Target, a four helix bundle protein from a Deltaproteobacteria bacterium: MGLRVMDEIVSLAVDISRVVCETRAHNGELASQLQRAWCQMATNTGEAQLRRGAKGNNRFDDALGEAKETYAALRYAAACQYADIDAELLRRVDGVAAVLYCLARRPQRG

Starting antibody Fv: VH: QVQLQESGPGLVAPSQSLSITCTVSGFSLTDALINWVRQPPGKGLEWLGMILLLGSTSYNSALKSRLSISKDNSKSQVFLKMNSLHTDDTARYYCARIEGFALSYWGQGTTLTVSS VL: DIVLTQSPASLSASVGETVTITCRASGNIDNYLAWYQQKQGKSPQLLVYYANFLADGVPSRFSGSGSGTQYSLKINSLQPEDFGSYYCQHLSGPSSTFGGGTKLEIK

The predicted pose of the binder on its target:
Amino acid sequence: MGLRVMDEIVSLAVDISRVVCETRAHNGELASQLQRAWCQMATNTGEAQLRRGAKGNNRFDDALGEAKETYAALRYAAACQYADIDAELLRRVDGVAAVLYCLARRPQRG
Amino acid sequence: QVQLQESGPGLVAPSQSLSITCTVSGFSLTDALINWVRQPPGKGLEWLGMILLLGSTSYNSALKSRLSISKDNSKSQVFLKMNSLHTDDTARYYCARIEGFALSYWGQGTTLTVSS
Amino acid sequence: DIVLTQSPASLSASVGETVTITCRASGNIDNYLAWYQQKQGKSPQLLVYYANFLADGVPSRFSGSGSGTQYSLKINSLQPEDFGSYYCQHLSGPSSTFGGGTKLEIK
């Protein structure tokens, strides 16, 4: 169970890496911001899965913040036509954000 | 406090389009996942789709070609549109909010009748 | 798409009895399963989430169990207010499906 969102993050890595490379040809700062947000999302997700209770929820919420930054950077790159970004890629990133949102709000057994 | 309320046309002819509005209060749509669910008379619940945190949508695959979900964060409204209505689309339509992988908050629903 | 097969479709029971409703998923849903109660003319209400956690205000005679593809809702010592329809739902990401429902009637 804890690896399921990581599987989707890993499966997206090829498309994100392509977009980073394409974006870098036009805007290096945006490309670096996209790459950093993506990597931080993945590492925060990995850490969150190793934590219990509120600490795990907080790390999922940190990962959610990075997913939102990733989405924003993708929207910017798409609007500026720096990279080939289709609606399905955006939907899949928003889907990762949705899962992280729910994981950050999992109930604690009392 | 969290509230959701659906509003729609009530009666629509076949082949026409439907637009239903879900008006929310007590939370921001920028921090919410809103789902649409319908229930034909005497039948079970059918998930229609959801609008995600960042505005992307996910749909029931059987209905995807006819559905469109959108939102206006500033008006606290979520919209369900459905094209090419058929009498089988007669149902009570609900909007609902996710919390922790469950639909914790439901509107009261609005009835749509598709009749010639 | 995940299909949820809910059984039985209808069930008759007396007050005080214990009943179990099952929900089988066509693939592993990792406990991302919720149970809802719907009384005639009302919106559905959440009973159980994440397979076995009770929503606030739900009586302890309700319990959820299961994992993987097999899930159950158990109602101990049925009360008059428990009659109605019950639905399972998987919601494991940006997509969802409902089971077909179980109508619980008084015998």

The site ran along the target's helices from Leu64 to Tyr71 and from Leu90 to Arg105, and took in loop residues near both ends of the chain. The antibody's CDR-H2 lay around Asp94, H:Asp31 formed a salt bridge with Arg105, and the light chain reached Pro107 and Arg109. Antibody residues carry H: or L: and are numbered sequentially along each chain; target residues have no prefix. All structures and binding effects here were computed, not measured.

## Variant 1: H:L53W

H:L53W sharply decreased predicted affinity. In CDR-H2, the leucine had rested against Ala97 and Tyr101. Tryptophan kept those contacts and added Leu64, Lys68 and Ala98, but the H:Asp31 salt bridge to Arg105 and the H:Leu54 backbone hydrogen bond to Tyr71 disappeared. The bulky ring probably gained its extra surface by displacing its neighbors.

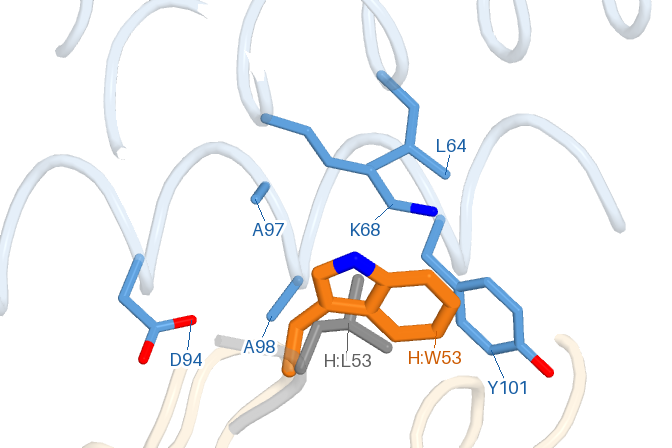
H:L53W near Lys68, Ala97 and Tyr101, with the old side chain gray, the new one orange and target residues blue. These views use one predicted model apiece and draw its polar contacts as dashes; the description keeps to bonds found in a majority of the models.

## Variant 2: H:F101H

With H:F101H, predicted affinity held steady. This CDR-H3 phenylalanine had leaned on Cys102 and Leu103. Histidine gave up Leu103 but touched Arg106 and hydrogen-bonded to the Cys102 backbone, while the light chain picked up Met1 and Gly2. These gains may have offset the lost hydrophobic contact. The starting sequence remained the working design.

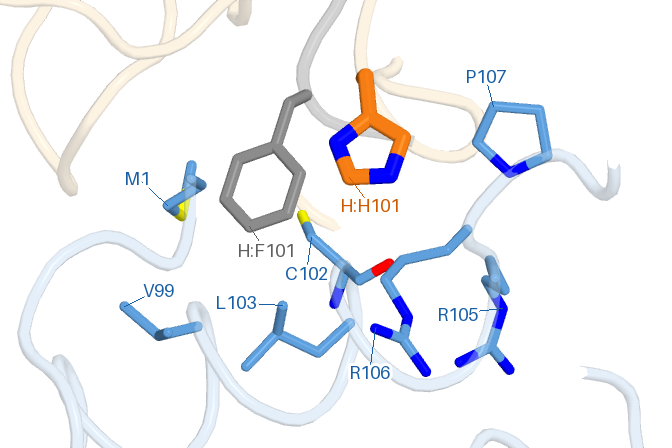
H:F101H among Cys102, Leu103 and Arg106.

## Variant 3: H:L54R

H:L54R was expected to hurt binding badly. The CDR-H2 leucine had nestled against Lys68, Tyr71 and Asp94, and with arginine the complex could not be modelled reliably. A positive charge beside Lys68 may have been unwelcome, though there were no dependable contacts to confirm it.

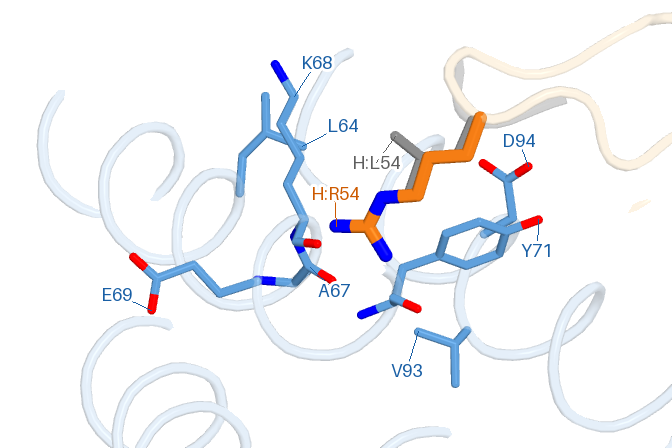
H:L54R laid onto the earlier design's pose, near Lys68, Tyr71 and Asp94.

## Variant 4: H:L52D

Predicted affinity fell steeply with H:L52D. The leucine, also in CDR-H2, had sat against Asp94, and the variant's placement on the target was uncertain. Repulsion between neighboring carboxylates was a plausible cause.

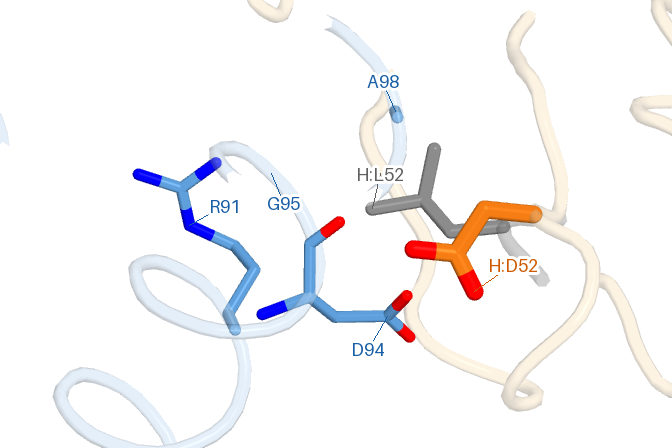
H:L52D laid onto the earlier design's pose, near Asp94 and Ala98.

## Variant 5: H:G100S

H:G100S increased predicted affinity. Glycine at this CDR-H3 position had only grazed Cys102 and Arg105. Serine hydrogen-bonded to the Cys102 backbone and settled against Arg105. Carbonyls near the end of a helix often have spare bonding capacity, which probably suited a small hydroxyl. This variant became the working design.

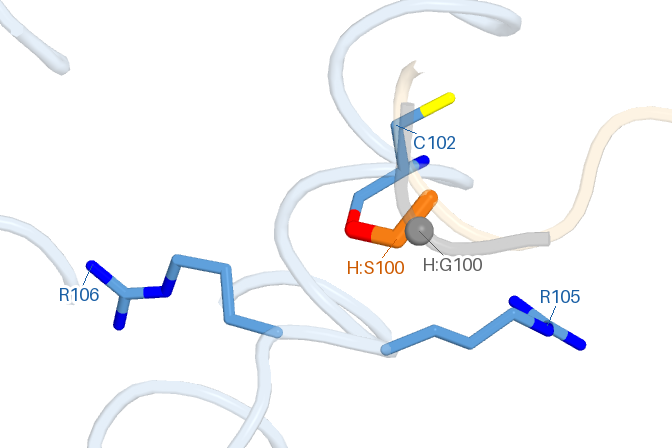
H:G100S beside Cys102, Arg105 and Arg106.

## Variant 6: L:Y49H

L:Y49H left predicted affinity essentially unchanged. The framework tyrosine had lain against Pro107, and histidine did the same, suggesting that this contact did not need tyrosine in particular. The replacement was not kept.

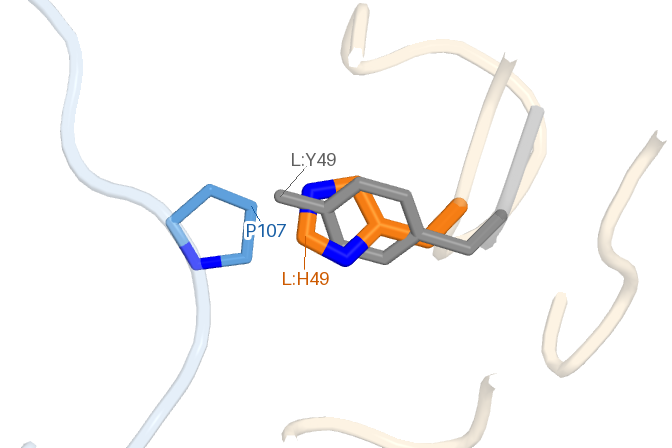
L:Y49H next to Pro107.

## Variant 7: H:F101W

Predicted affinity decreased with H:F101W. In the working design, phenylalanine touched Val99, Cys102 and Leu103; tryptophan held only Cys102 of these and reached Met1. H:Asp31 also switched its salt bridge from Arg105 to Lys68. Since histidine had been tolerated, the larger ring may have fitted poorly and shifted the antibody.

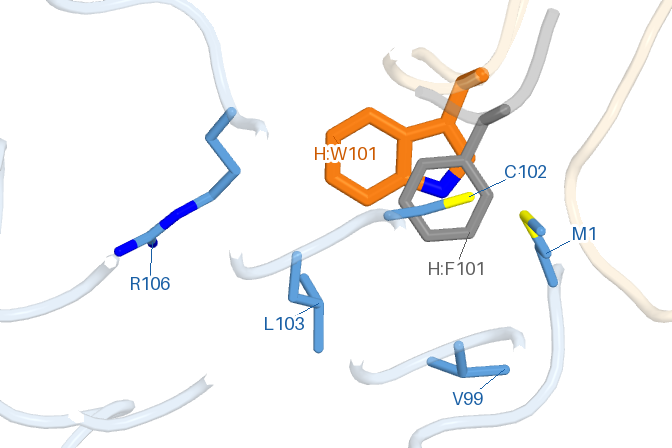
H:F101W among Met1, Val99, Cys102 and Leu103.

## Variant 8: L:F53Y

L:F53Y was expected neither to help nor to hurt. In CDR-L2, phenylalanine had contacted Pro107 and Arg109. Tyrosine kept only Pro107, and its hydroxyl found no hydrogen-bond partner on the target. Phenylalanine stayed.

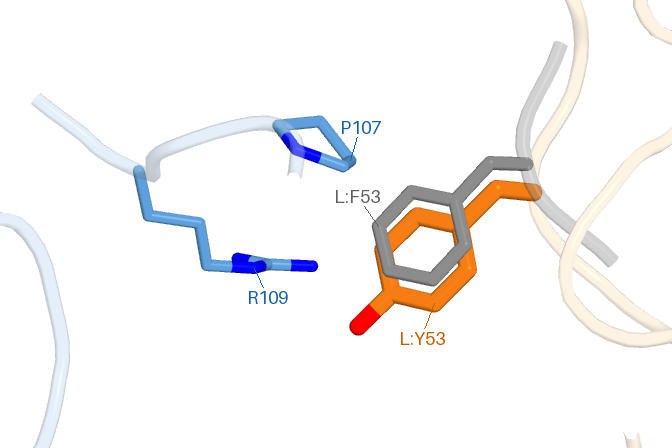
L:F53Y beside Pro107 and Arg109.

## Variant 9: L:Y49E

Predicted affinity was about the same after L:Y49E. Glutamate took over the tyrosine's contact with Pro107, so even a ring appeared dispensable here. Elsewhere, H:Ser100 gained a hydrogen bond to the Arg106 backbone and H:Arg97 lost one to Tyr101. The working design kept its tyrosine.

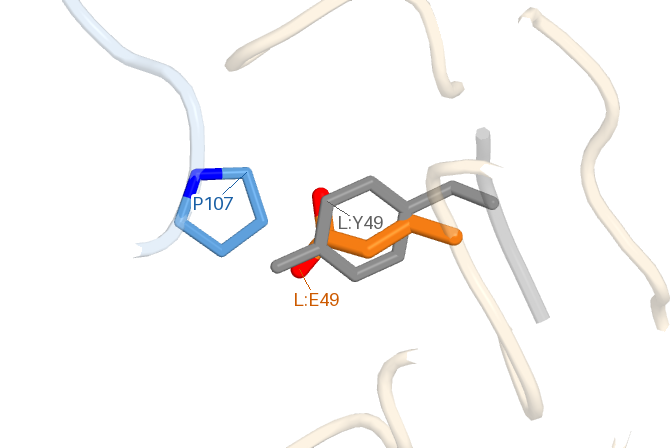
L:Y49E next to Pro107.

## Variant 10: H:R97K

H:R97K made little difference to predicted affinity. At the base of CDR-H3, arginine had hydrogen-bonded to Tyr101, whereas lysine preserved the charge but merely brushed that residue. The bond apparently contributed little, and the replacement was set aside.

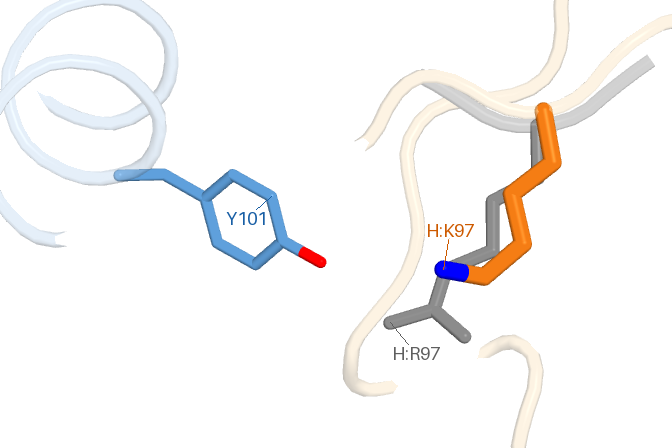
H:R97K near Tyr101.

## Variant 11: H:T57R

H:T57R had no clear effect on predicted affinity. Both side chains at this CDR-H2 position only skimmed Arg91, probably too far out to matter. H:Leu53 gained contact with Leu64 and H:Ser56 bonded to Tyr71, while H:Arg97 lost its bond to Tyr101. Threonine remained.

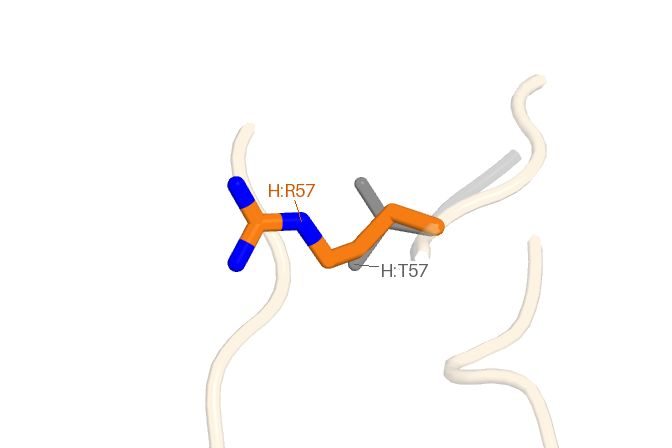
H:T57R, with no target residue close enough to be drawn.

## Variant 12: H:F101R

H:F101R caused a large decrease in predicted affinity. Of the phenylalanine's partners, Val99, Cys102 and Leu103, arginine retained only Cys102. Next door, H:Ser100 moved its hydrogen bond from the backbone of Cys102 to that of Arg105 and stopped packing against Arg105. Together with the histidine and tryptophan results, this suggested that the hydrophobic patch suited a compact, uncharged ring.

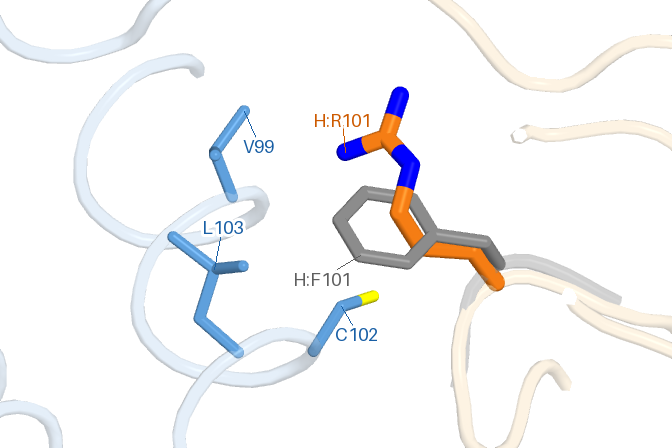
H:F101R beside Val99, Cys102 and Leu103.

## Variant 13: L:F53V

Predicted affinity barely moved with L:F53V. The shorter valine still reached Pro107 but not Arg109. As with tyrosine, losing the Arg109 contact seemed to cost little, and the working design was unchanged.

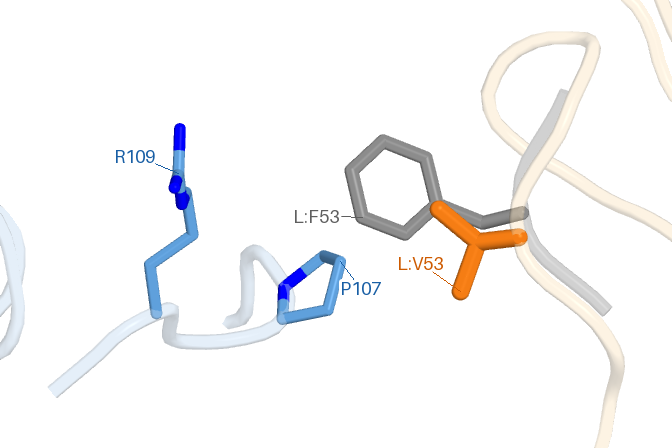
L:F53V near Pro107 and Arg109.

## Variant 14: L:Y50K

L:Y50K was expected to hurt binding. The CDR-L2 tyrosine had rested against Arg106, but lysine made no lasting contact with the target. H:Ser100 lost its packing against Arg105, L:Phe53 lost Arg109, and H:Arg97 came close to the similarly charged Arg105. Trading a ring for a positive charge probably suited this arginine-rich stretch poorly.

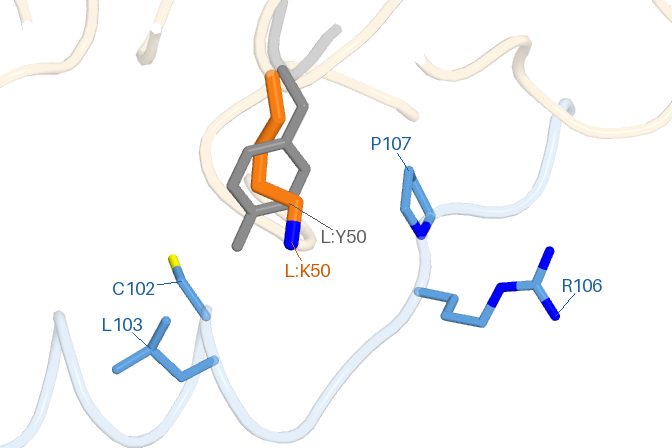
L:Y50K near Cys102, Arg106 and Pro107.

## Variant 15: H:L54F

Predicted affinity increased with H:L54F. Phenylalanine kept the leucine's contacts with Lys68, Tyr71 and Asp94 and extended to Ala97. The backbone hydrogen bond to Asp94 survived, though the one to Tyr71 did not. H:Leu52 also gained Ala98, and H:Glu99 met Arg105. A neutral ring likely filled this space between the helices better than leucine, without arginine's charge. The replacement joined H:G100S in the working design.

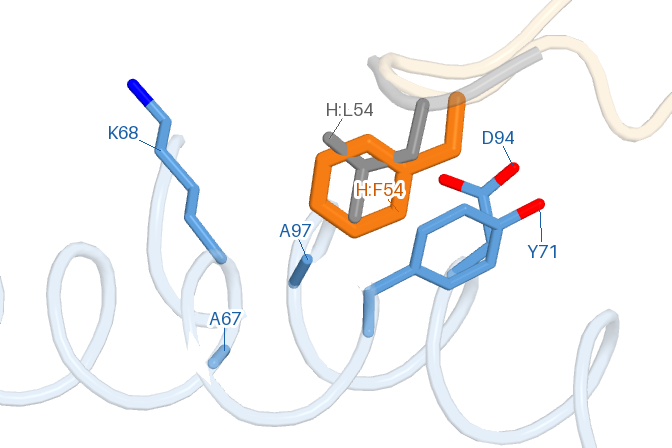
H:L54F among Lys68, Tyr71, Asp94 and Ala97.

## Variant 16: L:F53Y

On the updated working design, L:F53Y again left predicted affinity about level. This time tyrosine kept both of the phenylalanine's contacts, Pro107 and Arg109, so holding Arg109 brought no evident advantage. It was not adopted.

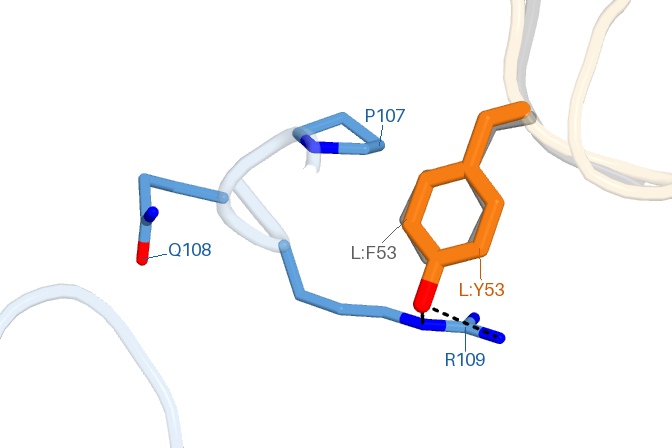
L:F53Y beside Pro107, Gln108 and Arg109.

## Variant 17: L:Y32Q

L:Y32Q was expected to leave binding much as it was. The CDR-L1 tyrosine had only glancing contact with Met1, Gly2 and Leu103, so there was probably little to lose. Glutamine made no stable target contact, while H:Ser100 gained a hydrogen bond to the Arg105 backbone. Tyrosine was retained.

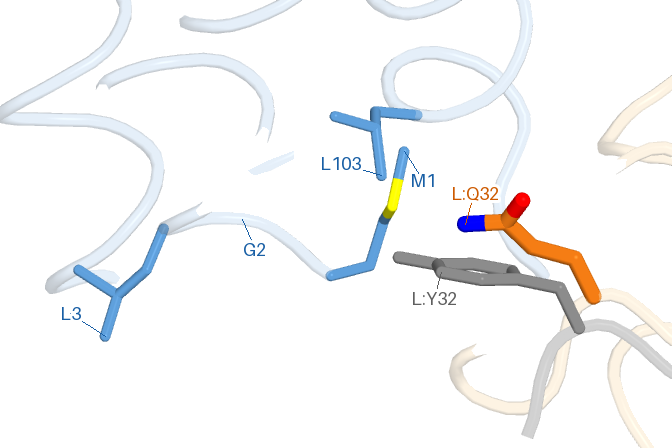
L:Y32Q near Met1, Gly2 and Leu103.

## The resulting design

The best design carried H:L54F+H:G100S, with a confidently modelled interface and a predicted affinity far above that of the start.

Final sequence: VH: QVQLQESGPGLVAPSQSLSITCTVSGFSLTDALINWVRQPPGKGLEWLGMILLFGSTSYNSALKSRLSISKDNSKSQVFLKMNSLHTDDTARYYCARIESFALSYWGQGTTLTVSS VL: DIVLTQSPASLSASVGETVTITCRASGNIDNYLAWYQQKQGKSPQLLVYYANFLADGVPSRFSGSGSGTQYSLKINSLQPEDFGSYYCQHLSGPSSTFGGGTKLEIK

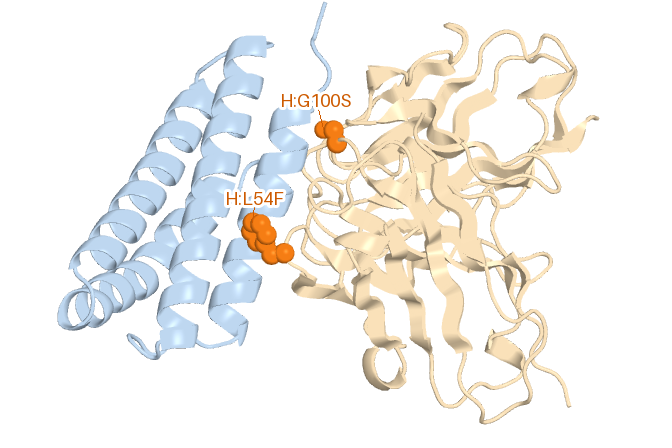
The whole final complex, with the target pale blue, the binder pale orange and side chains that differ from the start as orange spheres.

## What this target wanted

The predictions favored an interface carried mainly by the heavy chain. CDR-H2 surrounded Asp94 with hydrogen bonds from its backbone and H:Ser56, supported by uncharged, hydrophobic side chains: leucine at H:52 and H:53, and phenylalanine at H:54 against Lys68, Tyr71 and Ala97. CDR-H3 did best with a small hydroxyl at H:100 bonding to the Cys102 backbone and a compact ring, phenylalanine or possibly histidine, at H:101. Tyrosine at L:50 covered Arg106, and the H:Asp31 salt bridge to Arg105 also looked worth preserving, though it was never tested directly.

Positions L:32, L:49, L:53, H:57 and H:97 tolerated the replacements tried, with no expected gain. The predictions argued against tryptophan at H:53 or H:101, a negative charge at H:52 beside Asp94, and a positive charge at H:54, H:101 or L:50.